Scientist: The target is the JAB1/MPN/MOV34 metalloenzyme domain-containing protein from an Acidobacteriota bacterium, and the binder is an 85-residue minibinder.

Target sequence: MRQEVIVEVIAHAKREIPNECCGLLLGFSDDIDEAYPARNVSASATRFLIDPADHFDAIRHARASGRSVRGAYHSHPRGPSAPSETDAAAMTDPTLLHLIVSLQDAEPRISLFEWARGNFVAVDLVPEP

Starting binder, the first baseline: SSREKLESVINVIKSLDEQKGLSAKEFVEIARLIKSLNEEDLEELYKEAKKKLKEIEKNEELKEVIEMLRAFLSFIQGLIFEKKN

In silico complex, binder last:
Amino acid sequence: MRQEVIVEVIAHAKREIPNECCGLLLGFSDDIDEAYPARNVSASATRFLIDPADHFDAIRHARASGRSVRGAYHSHPRGPSAPSETDAAAMTDPTLLHLIVSLQDAEPRISLFEWARGNFVAVDLVPEP
Amino acid sequence: SSREKLESVINVIKSLDEQKGLSAKEFVEIARLIKSLNEEDLEELYKEAKKKLKEIEKNEELKEVIEMLRAFLSFIQGLIFEKKN
């Protein structure tokens, strides 16, 4: 995952306080190279639902350059960078990576997950320059 | 009526592969119809959309259609979750 993706996701999360932010992660296979911000139609500090028009635009944007949607991200303004019970219950696409940003502390924390055998499983996040 | 809206959306979902997806305008209109459905109709739509996904998910020629269908499934599931809140 490119460092600029992480920078953009954190900036987006800060802009949306006190609400959760959300969006898509675009790229080639496991090479995520773009954060695609979306509107959170839940407008909530504790839940998110990606705007379907923004989701569609992300699909078309990625396809125009031979890329695809590889993941999704959201923020926890007042919680840890770990999936909540709500996040697990709302899981619909087991093929995507999931990036969670926590702003509960002064320094943002970010964690990456995949879905495996009915659970979120932490994945090493190694930013690329 | 809700029932007429449900049937319209199901018909669009069932024909996604033949039409090779939707235009931006069509996608937004379908999303608006989906948002207007009650919980029972949303659950029925989810089942039909999952059935369609199962039929086409291995077709390499339909990657964009599959992504659109997964976007609809995500939106439907999110709406169902909000109504059960």
């Amino acid at each position: 995952m490119r460092q600029e993706v992480i920078v953009e996701v954190i900036a987006h999360a800060k802009r949306e306080i006190p609400n959760e932010c959300c969006g898509l992660l675009l790229g080639f296979s496991d090479d995520i190279d773009e954060a695609y911000p979306a509107r959170n139609v839940s407008a909530s500090a504790t839940r998110f639902l990606i705007d379907p028009a923004d989701h569609f635009d992300a699909i078309r944007h990625a396809r125009a350059s031979g890329r695809s949607v590889r993941g999704a991200y959201h923020s926890h303004p007042r919680g840890p960078s770990a999936p909540s019970e709500t996040d697990a219950a709302a899981m619909t696409d087991p093929t995507l990576l999931h990036l969670i940003v926590s702003l509960q502390d002064a320094e943002p924390r970010i964690s990456l997950f995949e879905w495996a055998r009915g659970n979120f499983v932490a994945v090493d996040l190694v930013p690329e320059p | 009526s809700s029932r007429e809206k449900l049937e319209s959306v199901i018909n669009v979902i069932k024909s996604l592969d033949e039409q090779k997806g939707l235009s931006a305008k069509e996608f937004v209109e379908i999303a608006r119809l989906i948002k207007s459905l009650n919980e029972e109709d949303l659950e029925e739509l989810y089942k039909e959309a999952k059935k369609k996904l199962k039929e086409i998910e291995k077709n390499e020629e339909l990657k964009e259609v599959i992504e659109m269908l997964r976007a609809f499934l995500s939106f439907i599931q999110g709406l169902i979750f909000e109504k059960k809140n």

Colleague: The structures and binding effects discussed here are all computed; nothing has been measured.

Scientist: Take Ala24→Gly/Ala31→Val, both on the binder's helix 2. Is the mutant predicted to be weaker or stronger than the baseline?

Colleague: Weaker, by a large predicted margin, so the baseline stays. Ala24 rests against the target's Phe56, and Gly24 makes no steady contact there. Val31 still touches Pro52, as Ala31 does. Elsewhere, binder Glu64 loses its salt bridge with Arg60 and Glu67 its hydrogen bond to the backbone of Val69, while Phe27 gains Ala53. Glycine has no side chain to cover Phe56, which may contribute, but the two changes aren't separated.

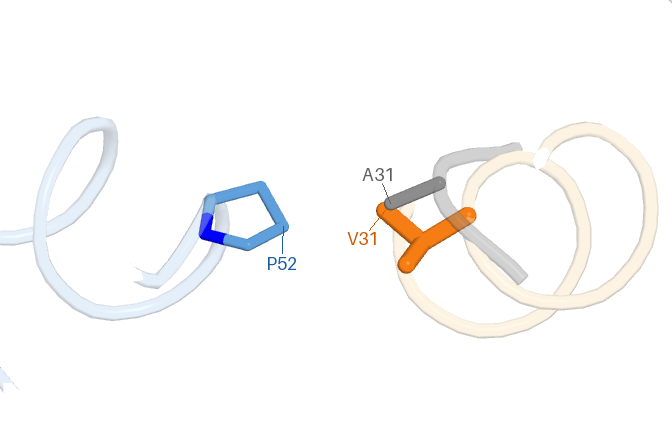
Close-up of Ala31→Val beside the target's Pro52, with the old side chain in gray, the new one in orange and the target in blue. Throughout, dashed lines are the polar contacts of just the one model drawn; the description keeps to bonds found in a majority of the models.

Scientist: Next, Leu73→His/Ser74→Arg on helix 4. Does this mutant retain, exceed or fall short of the baseline's predicted binding?

Colleague: It falls far short of it in the predictions, and the baseline is unchanged. Residue 73 only grazes the target's Thr92, before and after. Ser74 lies at the edge of Leu49 and Thr92, whereas Arg74 reaches Phe48 and Thr92. Even so, Glu67 loses its hydrogen bond to Val69's backbone and Leu79 its contact with Leu49. Two larger or more polar side chains may disturb the fit of this helix, though the contacts don't say which one matters more.

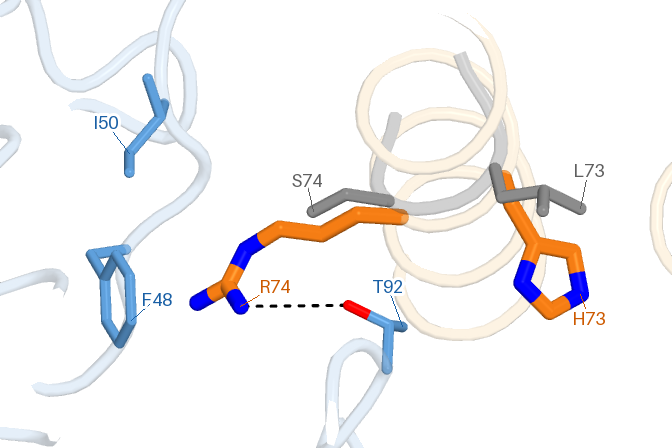
Close-up of Ser74→Arg and Leu73→His, with the target's Phe48, Ile50 and Thr92.

Scientist: Would Glu67→Arg/Phe81→His, also on helix 4, be a step backward?

Colleague: Yes, predicted binding worsens greatly, and the baseline stays. The listed contacts hardly move: residue 67 still touches Ile59 and hydrogen-bonds to Val69's backbone, and residue 81 still touches Thr86. What does change is charge. Arg67 puts a positive group close to the target's Arg63, so repulsion is a plausible reason. Phe81→His comes along with it, so its share is unknown.

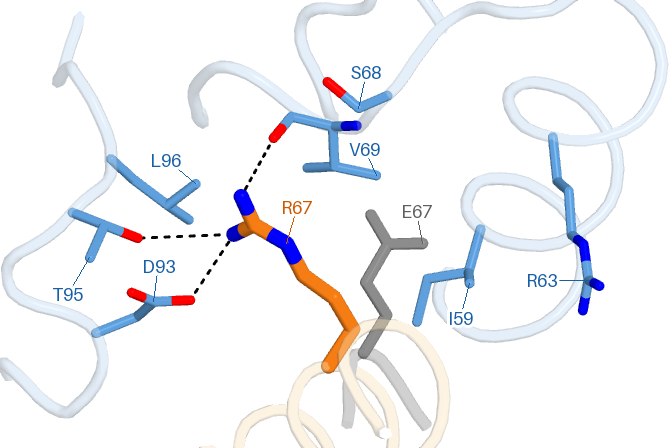
Close-up of Glu67→Arg, with the target's Ile59, Arg63, Ser68, Val69, Asp93, Thr95 and Leu96.

Scientist: Now Lys63→Glu/Ser74→Asn, again on helix 4. Is this mutant predicted to bind the target less tightly than the baseline, or more tightly?

Colleague: More tightly, most likely; the predicted gain is plain, and this mutant becomes the new baseline. Lys63 sits near the target's Arg63 without really engaging it, and Glu63 forms a salt bridge with it. Asn74 gains a hydrogen bond to Thr92, which Ser74 only grazes. Swapping a like charge for an opposite one beside Arg63 probably helps, but the pair shares the credit.

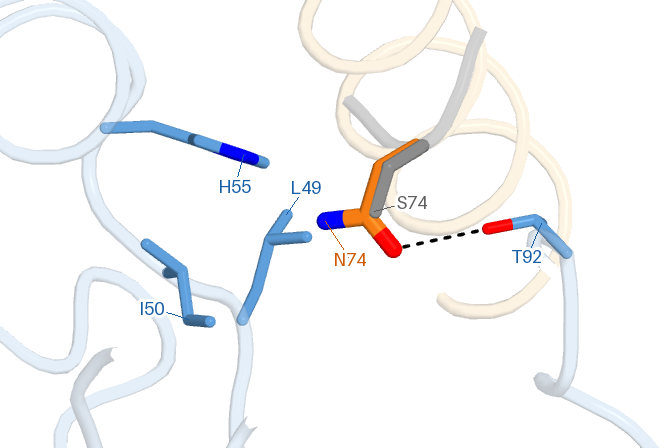
Close-up of Ser74→Asn, with the target's Leu49, Ile50, His55 and Thr92.

Scientist: Choose one label for Glu67→Asp: beneficial, detrimental or neutral.

Colleague: Neutral, by prediction, so the baseline doesn't move. In the current baseline Glu67 touches Ile59, forms a salt bridge with Arg63 and hydrogen-bonds to Val69's backbone. The shorter Asp67 keeps only the Ile59 contact. Losing two polar contacts at so little predicted cost is not something the contacts explain; perhaps keeping the negative charge near the arginines is enough.

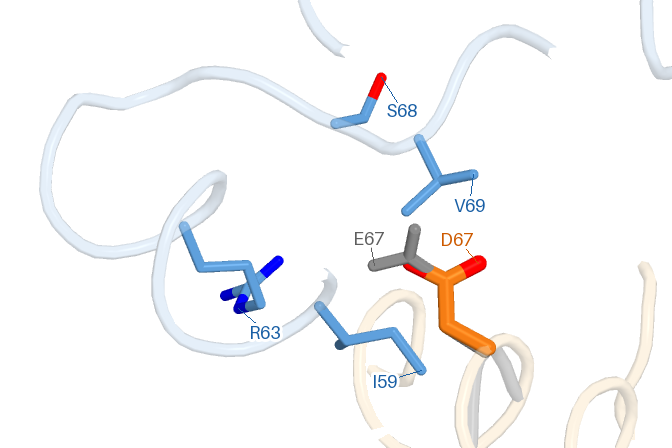
Close-up of Glu67→Asp, with the target's Ile59, Arg63, Ser68 and Val69.

Scientist: Then Met68→Ile/Phe81→Gln on helix 4. Positive, negative or null for predicted affinity?

Colleague: Positive, most likely, and plainly so. This mutant is carried forward as the baseline. Ile68 keeps Met68's contact with Phe56, one hydrophobic side chain replacing another. Phe81 touches Thr86, while Gln81 only brushes Ala89, and Asn74 loses its hydrogen bond to Thr92. On contacts alone there is no visible gain, so the predicted improvement stays unexplained and belongs to the pair.

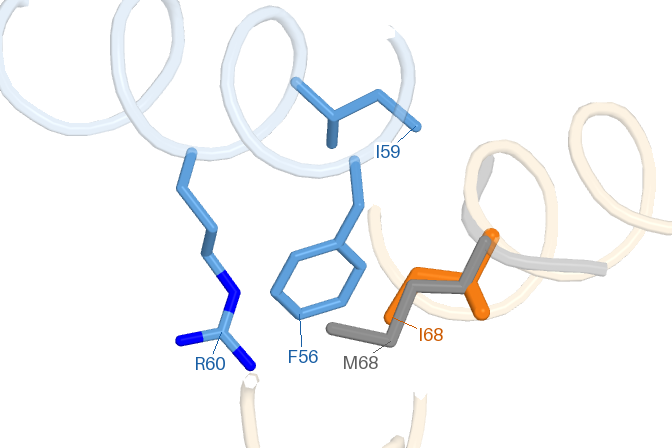
Close-up of Met68→Ile, with the target's Phe56, Ile59 and Arg60.

Scientist: Glu67→Asp comes up again, this time as Glu67→Asp/Glu82→Tyr. Is the mutant predicted to be weaker or stronger?

Colleague: Weaker, the predictions say, by a plain margin; the baseline stays. Asp67 keeps Ile59 and the salt bridge with Arg63 but drops the hydrogen bond to Val69's backbone. Near the end of helix 4, Glu82 hydrogen-bonds to the target's Ser42, and Tyr82 lies against Ser42 and Arg47 instead. Since Glu67→Asp alone is predicted neutral in the earlier baseline, suspicion falls on the bulky aromatic at 82, without proof.

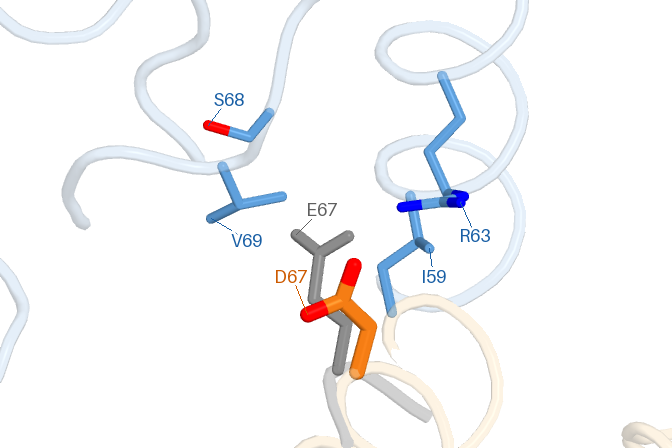
Close-up of Glu67→Asp, with the target's Ile59, Arg63, Ser68 and Val69.

Scientist: Back to helix 2 with Ala24→Arg. Does it retain, exceed or fall short of the baseline's predicted binding?

Colleague: It exceeds it, with a plain predicted gain, and becomes the new baseline. Ala24 touches only Phe56. Arg24 keeps that contact, reaches Asp57 as well and forms a salt bridge with it. This is a single change, so the gain is its own, and the likely reason is the opposite charge meeting Asp57.

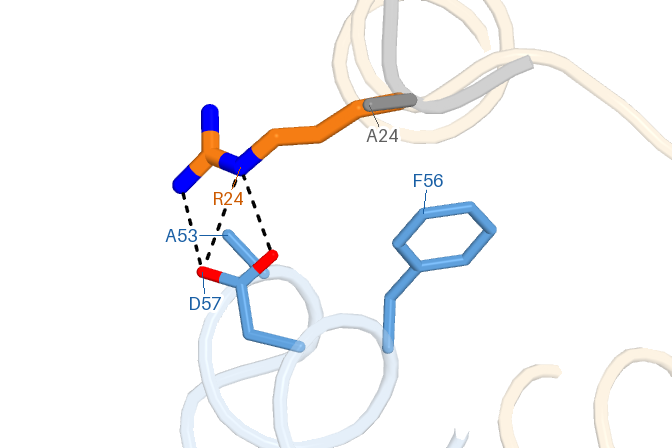
Close-up of Ala24→Arg, with the target's Ala53, Phe56 and Asp57.

Scientist: Would Gln77→Val/Gln81→Leu, late in helix 4, be a step backward?

Colleague: No, more like standing still in the predictions, so the baseline is kept. Gln77 hydrogen-bonds to the backbone of Ala89 and touches Ala90 and Thr92; Val77 keeps the touching but not the hydrogen bond. Residue 81 meets Ala89 and Ala90 either way. Arg70 gains a hydrogen bond to Thr92's backbone, which may offset the loss. The small, nonpolar alanines seem to accept a greasy neighbor as readily as a polar one.

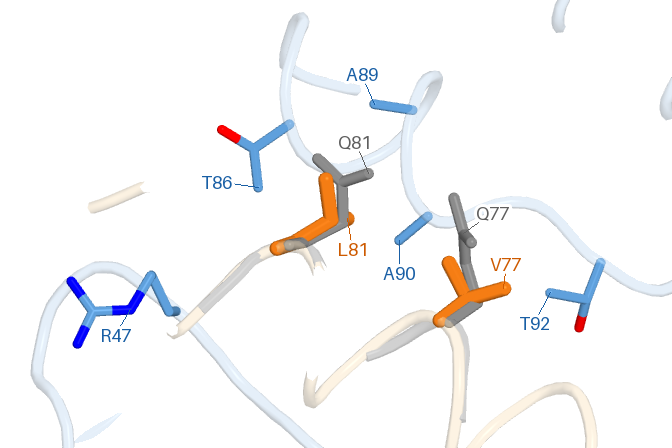
Close-up of Gln77→Val and Gln81→Leu, with the target's Arg47, Thr86, Ala89, Ala90 and Thr92.

Scientist: Gly78→Phe is on the same stretch of helix. Is its predicted binding weaker than the baseline's, or stronger?

Colleague: Weaker, most likely, and by a lot; the baseline stays. Gly78 only skims Leu49. Phe78 makes fuller contact with Leu49 and Ser42, and Asn74 regains its hydrogen bond to Thr92. Against that, Ala31 loses Pro52, Glu64 loses its salt bridge with Arg63, and Leu79 loses Leu49. The likely reason is size: a large ring where there was no side chain probably pushes the binder out of its fit.

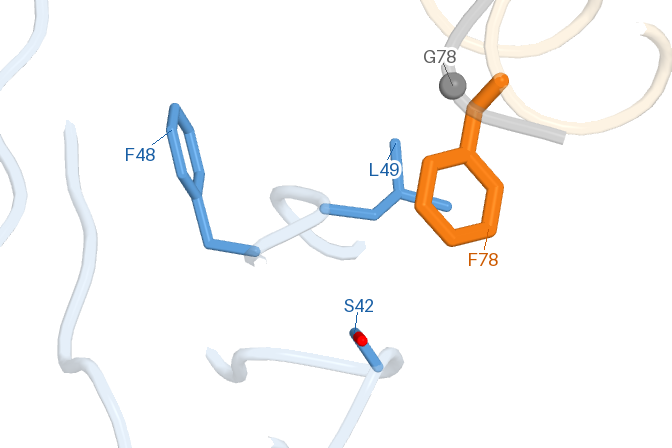
Close-up of Gly78→Phe, with the target's Ser42, Phe48 and Leu49.

Scientist: Choose a label for Ala71→Gly/Phe75→Leu in the middle of helix 4: beneficial, detrimental or neutral.

Colleague: Detrimental, by a plain predicted margin, leaving the baseline as it is. Ala71 sits against His55, which Gly71 hardly reaches. Phe75 covers both Leu49 and Pro52, and Leu75 keeps only Pro52. Lys35 picks up a contact with Pro52. Both changes shrink a side chain, so lost hydrophobic cover is a reasonable explanation, though not one that can be divided between them.

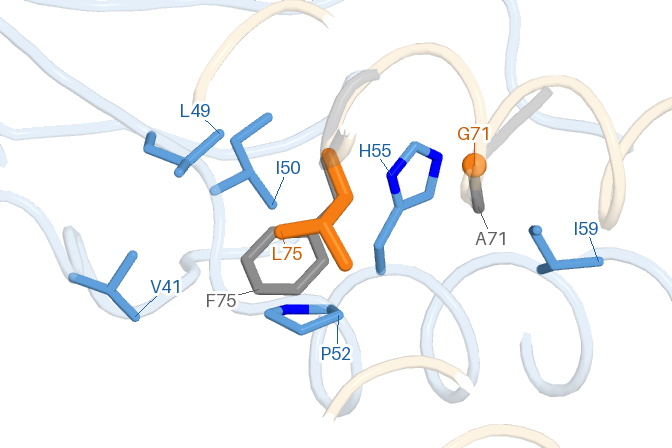
Close-up of Phe75→Leu and Ala71→Gly, with the target's Val41, Leu49, Ile50, Pro52, His55 and Ile59.

Scientist: And Gln81→Glu? Positive, negative or null for predicted affinity?

Colleague: Null, most likely, so the baseline holds. Glu81 touches Ala89 and Ala90 just as Gln81 does. The two side chains are nearly the same size, and the added charge finds no listed partner, which fits the flat prediction.

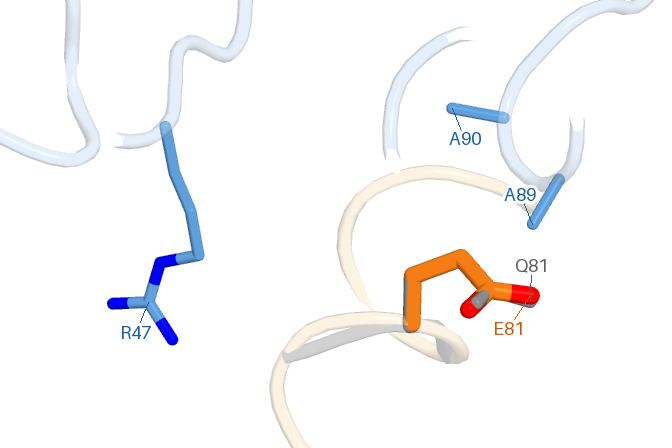
Close-up of Gln81→Glu, with the target's Arg47, Ala89 and Ala90.

Scientist: Glu64→Trp, also on helix 4: predicted weaker or stronger?

Colleague: Neither, by prediction; the baseline stays. Glu64 forms salt bridges with Arg60 and Arg63. Trp64 gives those up and spreads over Phe56, Ile59, Arg60 and Arg63. Leu22's backbone hydrogen bond to Arg60 and Glu67's hydrogen bond to Val69's backbone also go. Broad aromatic contact probably makes up for the lost charge pairing.

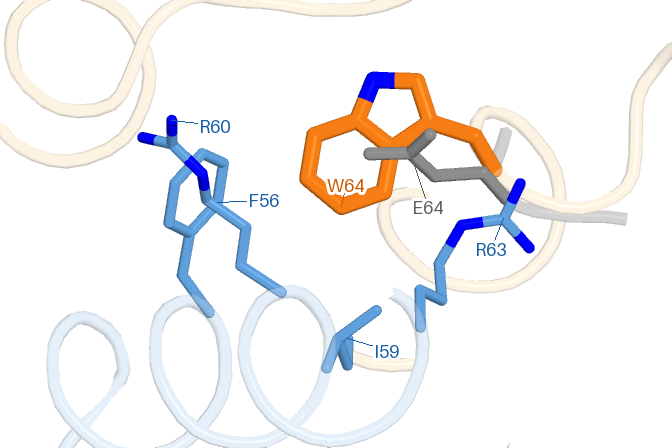
Close-up of Glu64→Trp, with the target's Phe56, Ile59, Arg60 and Arg63.

Scientist: Consider Arg24→Thr/Glu63→Ile, one change on helix 2 and one on helix 4. Does the mutant retain, exceed or fall short of the baseline's predicted binding?

Colleague: It falls short of it, plainly, in the predictions, and the baseline is unchanged. Thr24 barely reaches Phe56 and Asp57, and the salt bridge with Asp57 is gone. Ile63 loses the salt bridge with Arg63, and Glu67 loses its own with the same arginine. Removing charges that face opposite charges is the likely reason, with the share of each change unknown.

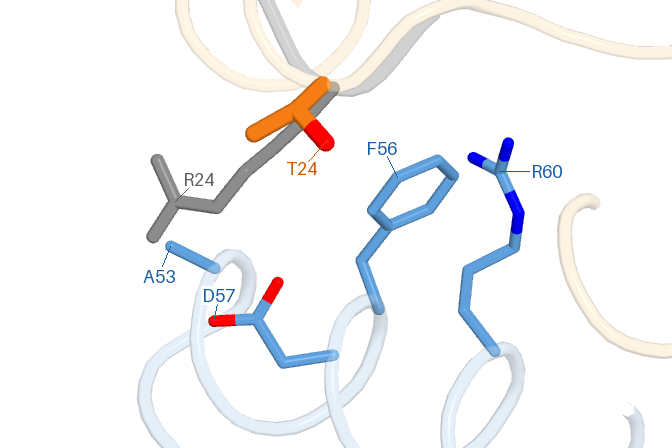
Close-up of Arg24→Thr, with the target's Ala53, Phe56, Asp57 and Arg60.

Scientist: Would Gln77→Ser be a step backward?

Colleague: No, the predictions show it roughly level, and the baseline stays. Gln77's hydrogen bond to Ala89's backbone is replaced by one from Ser77 to Ala90's backbone, while the broader contact with Ala90 and Thr92 is lost. The small polar side chain still finds a backbone partner, which may be why little changes.

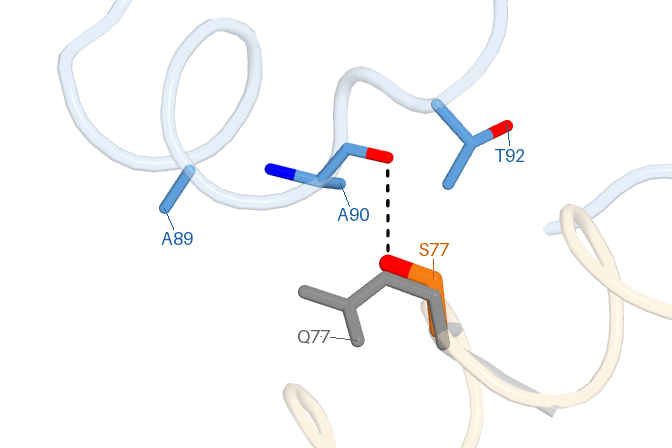
Close-up of Gln77→Ser, with the target's Ala89, Ala90 and Thr92.

Scientist: What about Glu67→Asp/Gln77→Arg? Is it predicted weaker than the baseline, or stronger?

Colleague: Probably neither; the two are predicted roughly equal, and the baseline is kept. Asp67 holds on to Ile59 but loses the salt bridge with Arg63 and the hydrogen bond to Val69's backbone. Arg77 keeps every contact of Gln77: Ala89's backbone, Ala90 and Thr92. Asp67 still carries a negative charge near the arginines, which may limit the cost.

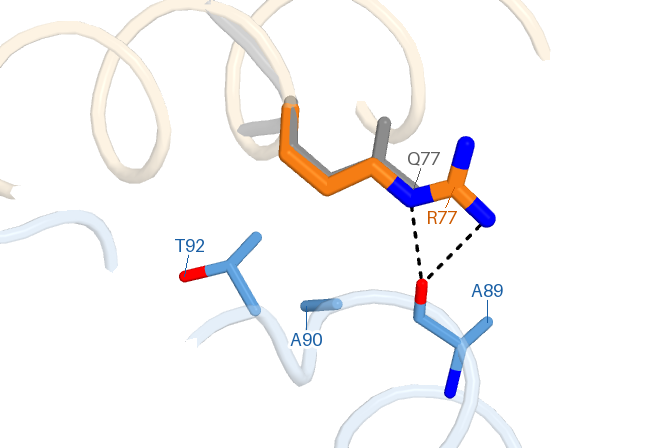
Close-up of Gln77→Arg, with the target's Ala89, Ala90 and Thr92.

Scientist: Which design is the overall best, then?

Colleague: The baseline that came from Ala24→Arg. It also carries Lys63→Glu, Ser74→Asn, Met68→Ile and Phe81→Gln, and it is predicted to bind far better than the starting binder.

Final binder: SSREKLESVINVIKSLDEQKGLSRKEFVEIARLIKSLNEEDLEELYKEAKKKLKEIEKNEELEEVIEILRAFLNFIQGLIQEKKN

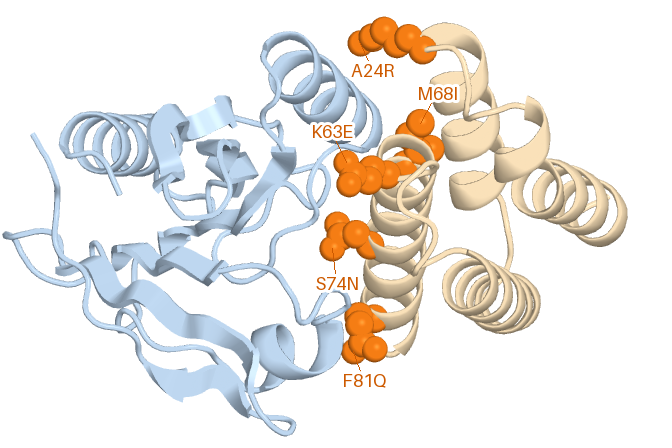
The whole final complex, with the target in pale blue, the binder in pale orange and the side chains that differ from the start as orange spheres.

Scientist: So what does this target want from a binder?

Colleague: The predictions favor matching its charges first. Arg60 and Arg63 suit acidic side chains at binder positions 63, 64 and 67. Aspartate does at 67 when changed alone, and tryptophan can stand in at 64, but arginine at 67 is best avoided, with the caution that it was only seen alongside another change. Asp57 favors arginine at 24; glycine and threonine there both appear in pairs that are predicted to lose ground. Arg70, never varied, pairs with Asp93 and is worth keeping.

Next comes hydrophobic cover. Phe27, Ala31 and Phe75 meet Pro52, with Phe27 also on Phe56 and Phe75 also on Leu49. Isoleucine at 68 suits Phe56, and Ala71 sits against His55. Trimming 71 and 75 together is predicted to hurt. Keep 78 small, since phenylalanine there is predicted to cost a great deal, and be wary of tyrosine at 82, where glutamate reaches Ser42.

Positions 77 and 81 are forgiving: beside Ala89 and Ala90, several polar, charged or greasy side chains come out about equal in the predictions. They leave room for other design needs, while the arginines, Asp57 and the hydrophobic patch deserve the most care.